# Interface mutations in a minibinder against the dioxygenase BphC

A protein surface that mixes hydrophobic side chains with polar and charged loops poses two linked problems. A binder must cover the nonpolar parts closely, and it must leave the neighbouring polar groups with either a partner or access to water. The site considered here is such a surface, on the manganese-dependent 2,3-dihydroxybiphenyl 1,2-dioxygenase (BphC) of Geobacillus genomosp. 3. None of these binders has been made or assayed; all structures and binding effects are computed.

Target sequence: MTAEIAKFGHIALITPNLEKSVWFFRDIVGLEEVDRQGDTIFLRAWGDWEHHTLSLTPGNRARVDHIAWRTKRPEDVETFAEQLKAKGTEVQWIEPGEEKGQGKAIRFRLPNGYPFEIYYDVEKPKAPEGKKSRLKNNVYRPSYGIAPRRIDHVNVWTTNPSEIHQWLKDNMGFKMREYIRLNNGFVAGGWMSVTPLVHDIGVMVDPKGQPNRLHHFAYYLDNVTDILRAADILREHDITIEMGGPGRHGISQAFFLYVKDPGSGHRLELFSGGYLIFDPDWEPIEWQEHELQEGLIWYGPEMKPGGPMDDTTEC

Starting binder sequence: SPEIRQLLQRIEQLLQRARERIERGDLDEAIEELLRALREILQALEEALERNPEDERIRQLLHRLFWAIALADMNIKKGDYDEAIRWLMELLREILQALEEALES

A model of the two together, with the target as the first chain:
């Protein structure tokens, strides 16, 4: 059997202002704090069947420690390790419990330096005492904050997206769903998945020429109106909504709201309404250069080159 | 290379004219000067890559430039000139610096 990735599981972030980042993700966004290990704080969206979907560790600057992908089978972790080593990739083993709530894992860097982790064994959420849901999956939506249901995807920038698109296809089984091709043939961005989502990962060109940058990661909201409520919550706390408000992408067809964590500058996308792909014969959608506006922003706030939306954090 | 030095001088002249147009409020003309500079750099980089297809620095500059021009065209169609000008000027400055560093190696 071929080793397979099942989903985007979690992202581990480093923040220069842990207290502020915890306030933002736990209290404003409404992620549940589930554990601590040393100085690291673990958080989870209420609907994810995972130990955590986000970890925050203090450091001297904003960075990504790792982007983690869960396998379909426990044995796939070792199979990926063997395959990556055979191709010359340096693989670091993470022992069970080294990351709180998680079994053994491997960490490695993609050719451009993206820090990836692959794992399988993970502790599952437990209802607080006396709050077990009659819905039986032991998840409980908080009554505060934005309260997104689940982590959705990650968007990373690089110097040559096609190289990374091919690497992801060849080594982790990702399939291209939508992409941007310029008139000269250059692929400026691609949205890829192993799930029915349009993207578990988006990889785009960095206009600053940097090889491995995080642009954003996303949490999913069940209803488009939850994005409007999120905007109210952010405004109430004087947190800048990037580009001035929500909009809709042509790519994925989802509604969005962008906001930076004020403690770190890591960007969060609040995401709703994207379409799903169940058909095995799906053909990727190409967006050409003259369609670029509609692909990125179907309607809503304008993306301006050189503005704050070009900001990224270090991987 | 004398060809790269001549290109750098021409680009600096285009930048100066663009600054003058910005000061007068001639934003359409300023953008046209900036895009002309980018296209000249693009042509020079494409020619350099044809001579040395393995040059990763040139390839990266080309990718930045292709994307930059596409984004600039998108914003010009919307009439959003102020932000496009600021971004194009900063990008050109960075590309000129990268080209000057290439001359030193």
């Amino acid at each position: 059997m071929t080793a397979e990735i099942a989903k985007f599981g979690h992202i581990a972030l480093i923040t220069p202002n842990l207290e502020k980042s915890v306030w933002f993700f736990r209290d404003i966004v409404g992620l549940e704090e589930v554990d601590r290990q040393g100085d690291t704080i673990f958080l989870r969206a209420w609907g994810d069947w995972e130990h955590h979907t986000l970890s925050l560790t203090p450091g001297n600057r904003a960075r990504v420690d790792h982007i983690a992908w869960r396998t379909k089978r426990p044995e796939d972790v070792e199979t990926f390790a063997e395959q990556l080593k055979a191709k010359g990739t340096e693989v670091q083993w993470i022992e069970p419990g080294e990351e709180k709530g998680q079994g053994k894992a491997i960490r490695f860097r993609l050719p451009n330096g993206y820090p990836f982790e692959i794992y399988y064994d993970v502790e599952k959420p437990k209802a607080p005492e006396g709050k077990k849901s009659r819905l039986k999956n032991n998840v409980y939506r908080p009554s505060y904050g934005i309260a997104p249901r689940r982590i959705d995807h990650v968007n990373v920038w690089t110097t040559n997206p096609s190289e990374i698109h091919q690497w992801l296809k060849d080594n982790m089984g990702f399939k291209m769903r939508e992409y941007i091709r310029l008139n000269n043939g250059f692929v400026a961005g691609g949205w890829m998945s192993v799930t029915p989502l349009v993207h578990d990962i988006g990889v785009m060109v960095d206009p600053k020429g940097q090889p491995n940058r995080l642009h954003h990661f996303a949490y999913y909201l069940d209803n488009v109106t939850d994005i409007l409520r999120a905007a109210d919550i952010l405004r109430e706390h004087d947190i800048t909504i990037e580009m001035g408000g929500p909009g809709r992408h042509g790519i994925s067809q989802a509604f969005f709201l962008y906001v930076k964590d004020p403690g770190s500058g890591h960007r969060l996308e609040l995401f709703s309404g994207g379409y799903l792909i169940f058909d095995p014969d799906w053909e990727p959608i190409e967006w050409q250069e003259h369609e670029l506006q509609e692909g990125l922003i179907w309607y809503g706030p304008e993306m301006k080159p050189g503005g704050p939306m070009d900001d990224t954090t270090e991987c | 290379s004398p060809e790269i030095r001549q290109l750098l001088q021409r680009i600096e002249q285009l930048l100066q004219r663009a600054r003058e147009r910005i000061e007068r409020g001639d934003l359409d003309e300023a953008i046209e000067e900036l895009l002309r500079a980018l296209r000249e750099i693009l042509q020079a980089l494409e020619e350099a890559l044809e001579r040395n297809p393995e040059d990763e620095r040139i390839r990266q500059l080309l990718h930045r430039l292709f994307w930059a021009i596409a984004l600039a065209d998108m914003n010009i169609k919307k009439g959003d000139y102020d932000e496009a000008i600021r971004w194009l000027m900063e990008l050109l400055r960075e590309i000129l610096q990268a080209l000057e560093e290439a001359l030193e190696s």

The binder has 105 residues and meets the target through helix 3, helix 4 and the loop between them. All residues numbered above 105 belong to the target. Each design is compared with the parent sequence, meaning the best design up to that point.

## Design 1: H63W and R64L

Predicted affinity after H63W and R64L stands below that of the parent sequence. In helix 3 of the parent, H63 hydrogen-bonds to the backbone of target T159 and rests against N160 and F186. R64 hydrogen-bonds to the backbone of target P207 and lies along P207, K208 and G209. The variant cannot be placed reliably, so its contacts are unknown. Leucine has no side-chain hydrogen-bond donor and tryptophan may be too bulky, but the two effects are not separated. Neither mutation is kept.

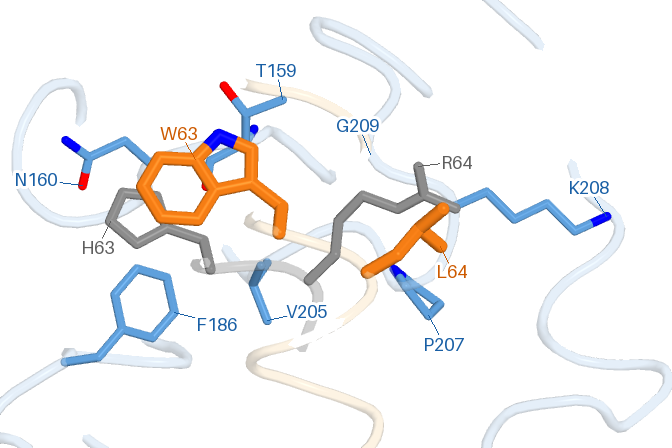
H63W and R64L, with old side chains in gray, new ones in orange, and target T159, N160, F186, V205 and P207 to G209 in blue. Throughout, dashed lines are the polar contacts of just the one model drawn; the text counts only contacts that most of the models share.

## Design 2: K78Y and W87L

The K78Y and W87L variant is predicted to bind the target far worse. In the parent, K78 of helix 3 touches target Q293 and forms a salt bridge with E302, while W87 of helix 4 covers target P305 and G306. No dependable binding mode emerges for the variant. Losing the positive charge, the flat aromatic face or both could account for the decline, and the parent is retained.

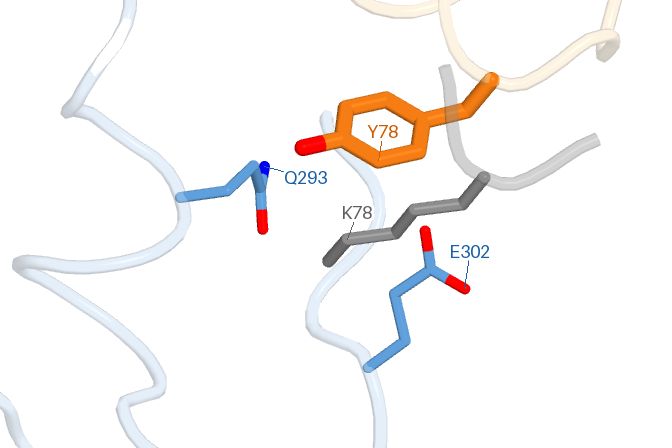
K78Y beside target Q293 and E302.

## Design 3: H63Y and N75M

The modelled interface for H63Y and N75M is better than that of the parent sequence. Both positions lie in helix 3. Y63 still meets target N160 and F186, although the hydrogen bond to T159 is gone, and M75 touches target P305 as asparagine does. Elsewhere, binder E94 gains a salt bridge with target K208, while L71 loses contact with P305 and W87 with G306. A larger ring beside F186 and a nonpolar side chain against proline are both plausible sources of the gain. Both mutations are carried forward.

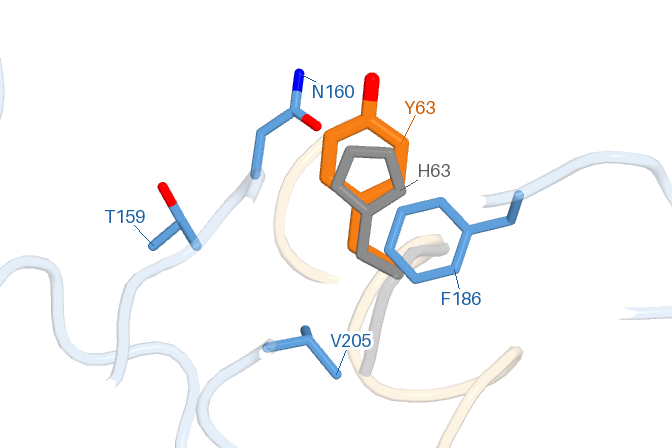
H63Y with target T159, N160, F186 and V205.

## Design 4: R64L and M75N

Comparing R64L and M75N with the parent sequence gives the parent a large advantage in predicted binding. The pair removes the arginine that hydrogen-bonds to the backbone of target P207 and returns a polar amide to the position facing P305. The resulting complex is too uncertain for contacts to be assigned. R64L also occurs in design 1, which suggests that the arginine matters, although neither design isolates it. R64 and M75 stay.

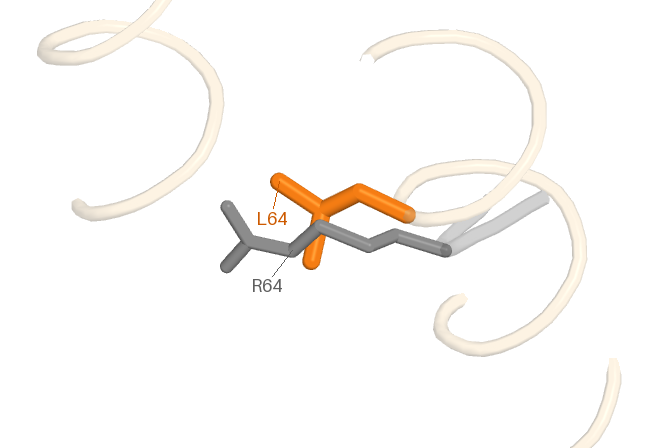
R64L, with the old binder superimposed on the new pose and no target residue near enough to draw.

## Design 5: Q60H and Y63F

Q60H and Y63F together seem to diminish computed affinity sharply. In the parent, Q60 of helix 3 touches target T159, and Y63 sits one turn away against N160 and F186. The mutations put a ring at position 60 and remove the hydroxyl at 63. Either could suit this partly polar patch poorly, but without a trustworthy model of the complex the cause remains open. The parent is unchanged.

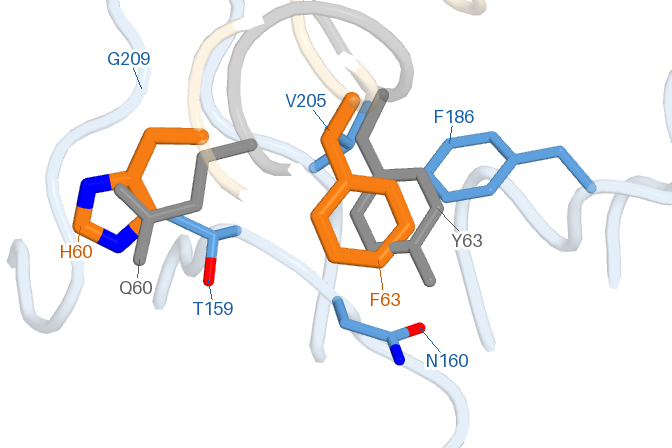
Q60H and Y63F near target T159, N160, F186, V205 and G209.

## Design 6: K78R and W87M

With K78R and W87M in place, the binder is expected to underperform the parent sequence by a wide margin. Here the parent's K78 hydrogen-bonds to target Q293 and pairs with E302, and W87 lies against P305. The variant has no well-defined position on the target. Arginine preserves the charge, so exchanging a rigid ring for flexible methionine is the more suspect change, though this is a chemical inference. Both mutations are dropped.

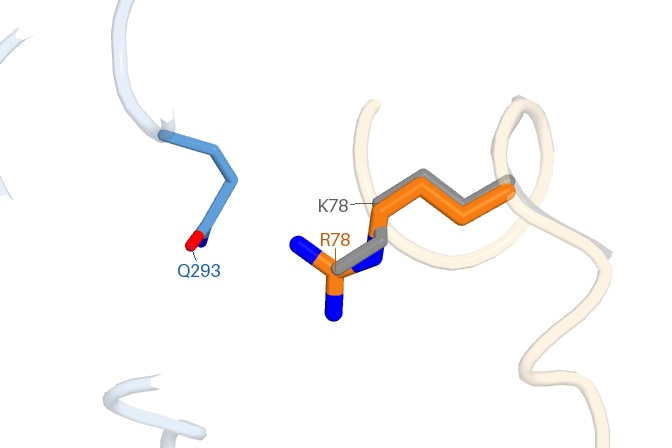
K78R and target Q293, with the old binder superimposed on the new pose.

## Design 7: Q60T and E83F

Predicted affinity after Q60T and E83F stands far above that of the parent sequence. T60 keeps the contact with target T159 and adds one with G209. In helix 4, E83 touches target K304 and P305, whereas F83 rests on P305 alone. A compact threonine may fit well between the two target loops, and a phenyl ring probably complements proline better than a carboxylate does. Their separate shares are unknown, and both enter the parent sequence.

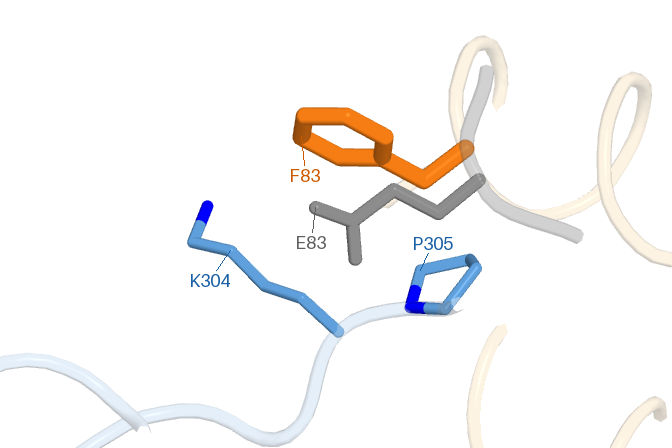
E83F beside target K304 and P305.

## Design 8: M74Q and K78Q

For the M74Q and K78Q variant, the interface is computed to bind worse. M74 of helix 3 contacts target L292, Q293 and M303. Q74 keeps L292 and hydrogen-bonds to the backbone of Q293, but no longer reaches M303. Q78 also hydrogen-bonds to Q293, which the lysine only touches in this parent. Among other shifts, binder W67 exchanges target I180 for L296. The new hydrogen bonds may not repay the loss of nonpolar surface at 74 or of charge at 78. Neither mutation is retained.

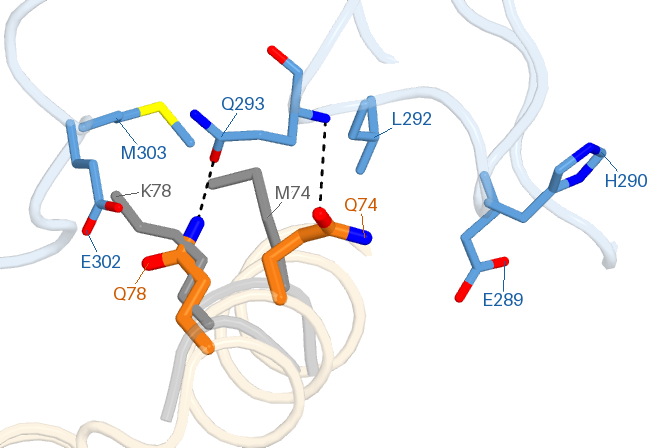
M74Q and K78Q among target E289, H290, L292, Q293, E302 and M303.

## Design 9: K78H and E94D

The modelled interface for K78H and E94D is about equal to that of the parent sequence. H78 maintains contact with target Q293 and forms hydrogen bonds to both Q293 and E302. In helix 4, the shorter D94 loses the salt bridge to target K208 and finds no lasting partner, and F83 loses its contact with P305. These gains and losses may cancel, or each may be small. The parent is kept.

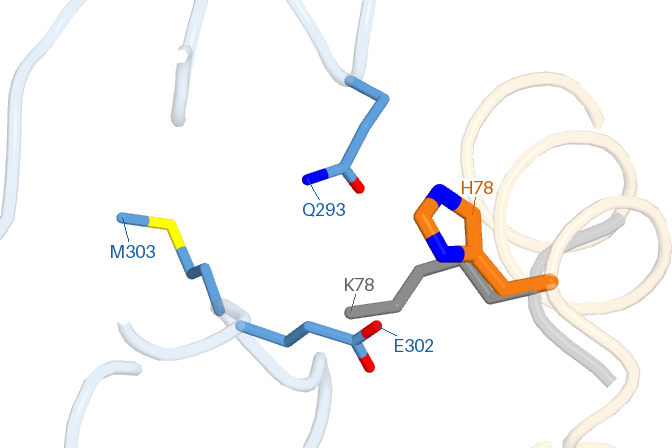
K78H with target Q293, E302 and M303.

## Design 10: F66M

Between F66M and the parent sequence, the advantage in predicted binding probably lies with the parent. F66 of helix 3 rests against target F186. M66 touches both F186 and N184, and binder R64, K78 and F83 also pick up contacts, so the contacts do not explain a decline. Pairing two aromatic rings may offer something that methionine cannot. F66 remains.

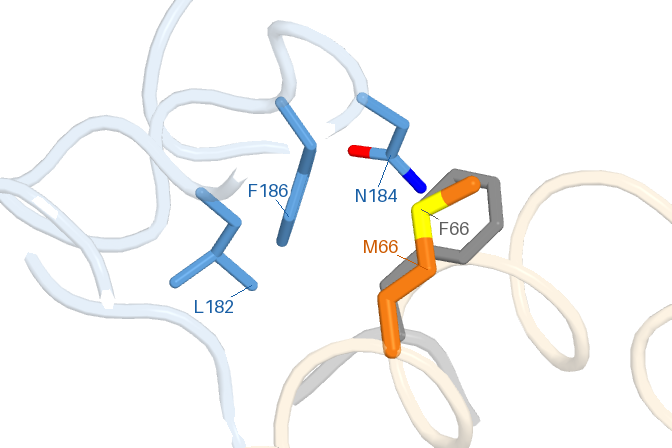
F66M near target L182, N184 and F186.

## Design 11: K78R and W87F

K78R and W87F together seem to enhance computed affinity. Where K78 only touches target Q293, R78 hydrogen-bonds to Q293 and the backbone of M303 and forms a salt bridge with E302, although it also approaches the like-charged K304. F87 covers target P305 and G306, in place of the tryptophan's P305 and D310.

The guanidinium group can engage several acceptors at once, which plausibly helps. The contrast with K78R and W87M in design 6 suggests that position 87 needs an aromatic ring, but the two parents also differ at positions 60 and 83. Both mutations are carried forward.

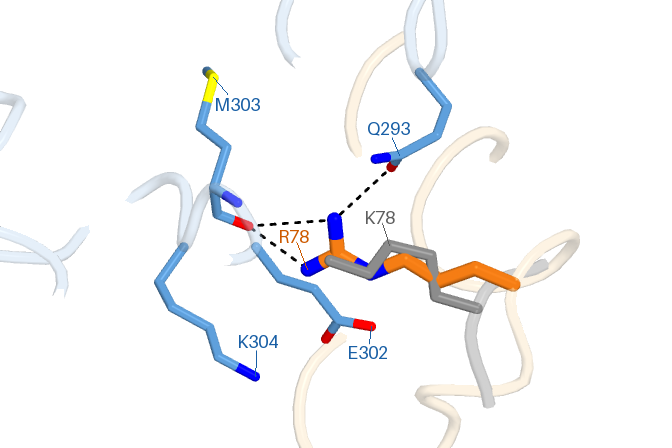
K78R with target Q293, E302, M303 and K304.

## Design 12: M74W and R78M

With M74W and R78M in place, the binder is predicted to underperform the parent sequence. W74 retains the methionine's contacts with target L292 and Q293 and adds L296, and binder K77 gains a hydrogen bond to the backbone of target H290. M78, however, merely touches Q293, giving up the arginine's hydrogen bonds and salt bridge. That loss is a likely cause, though a cost from the bulky tryptophan cannot be excluded. Neither mutation is adopted.

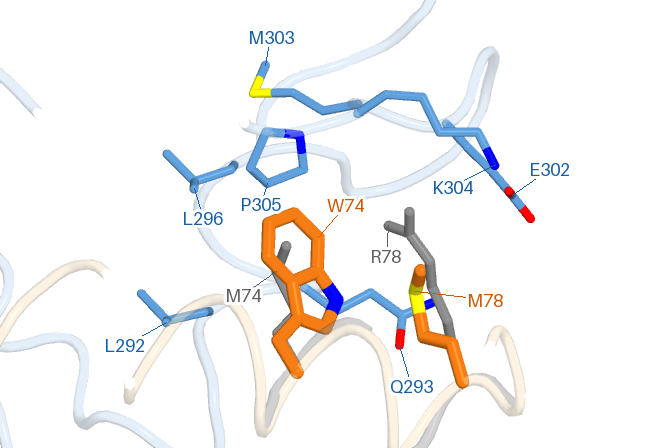
M74W and R78M with target L292, Q293, L296 and E302 to P305.

## Design 13: F66V and D80H

Expected affinity after F66V and D80H stands below that of the parent sequence. F66 lies against target N184 and F186 in this parent, whereas V66 only grazes L182 and N184. In the binder's loop, H80 hydrogen-bonds to target E302, removing the aspartate's like-charge approach to that residue but also its salt bridge with K304. W67 loses contact with target I180, M75 loses P305, and R78 loses its hydrogen bond to Q293. Valine is probably too short to replace the ring, although D80H may contribute too. The parent is retained.

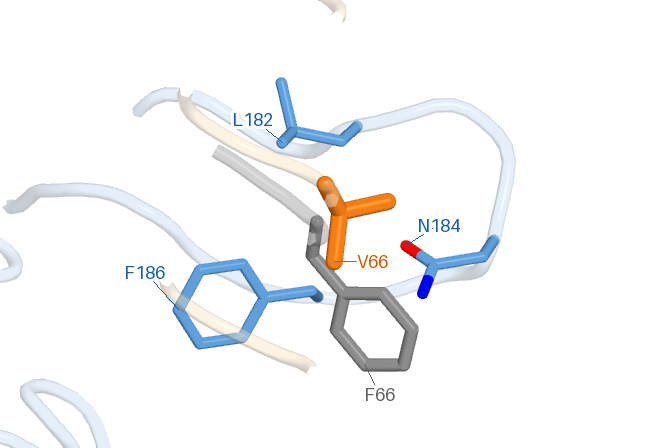
F66V near target L182, N184 and F186.

## Design 14: A70K and M75Y

The A70K and M75Y variant is modelled as binding far worse. In the parent, A70 of helix 3 sits against target L182 and E289, and M75 meets P305. Lysine might in principle pair with E289, but the variant yields no credible complex. Both substitutions add bulk, so crowding is a reasonable, unconfirmed explanation. Neither is kept.

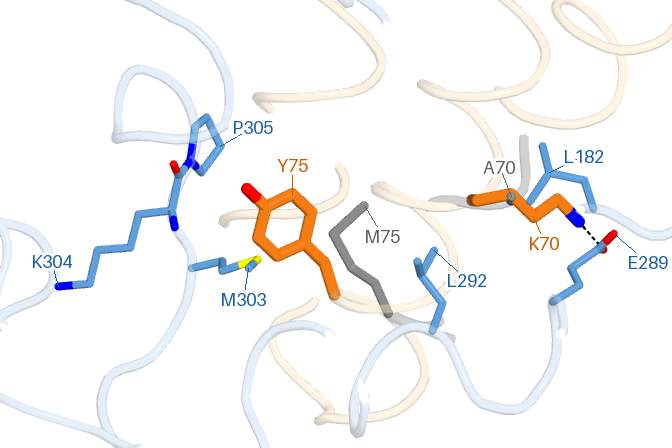
A70K and M75Y with target L182, E289, L292, M303, K304 and P305.

## The resulting binder

The best sequence overall is design 11, which differs from the start by Q60T, H63Y, N75M, K78R, E83F and W87F. Its predicted binding is far better than that of the starting binder, and its interface is modelled with confidence.

Final binder sequence: SPEIRQLLQRIEQLLQRARERIERGDLDEAIEELLRALREILQALEEALERNPEDERIRTLLYRLFWAIALADMMIKRGDYDFAIRFLMELLREILQALEEALES

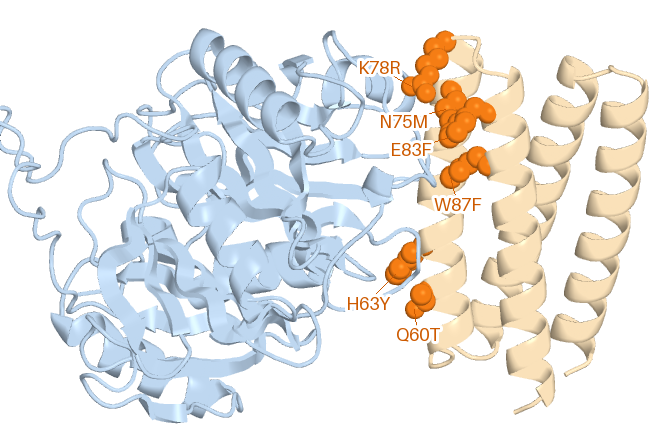
The whole final complex, with the target in pale blue, the binder in pale orange and side chains that differ from the start as orange spheres.

## What the target asks of a binder

The predictions favor a nonpolar core on binder helix 3. W67 contacts target I180, L182, A188, M204, V205 and L292, though its importance is inferred from structure alone because it is never mutated. Around it, the preferred side chains are aromatic Y63 and F66 against target F186, a small A70, and M74 against L292. A second nonpolar cluster, made of binder L71, M75, F83 and F87, surrounds target P305.

At the margins, the models favor a compact T60 between target T159 and G209, R64 bonded to the backbone of P207, R78 engaging Q293, E302 and M303, and D80 paired with K304.

Most mutations come in pairs, so warnings about single positions are provisional. Within that limit, the predictions argue against non-aromatic side chains at 66 or 87, leucine at 64, and glutamine, methionine or tyrosine at 78. They also disfavor histidine at 60 combined with phenylalanine at 63, and added bulk at 70 and 75 together.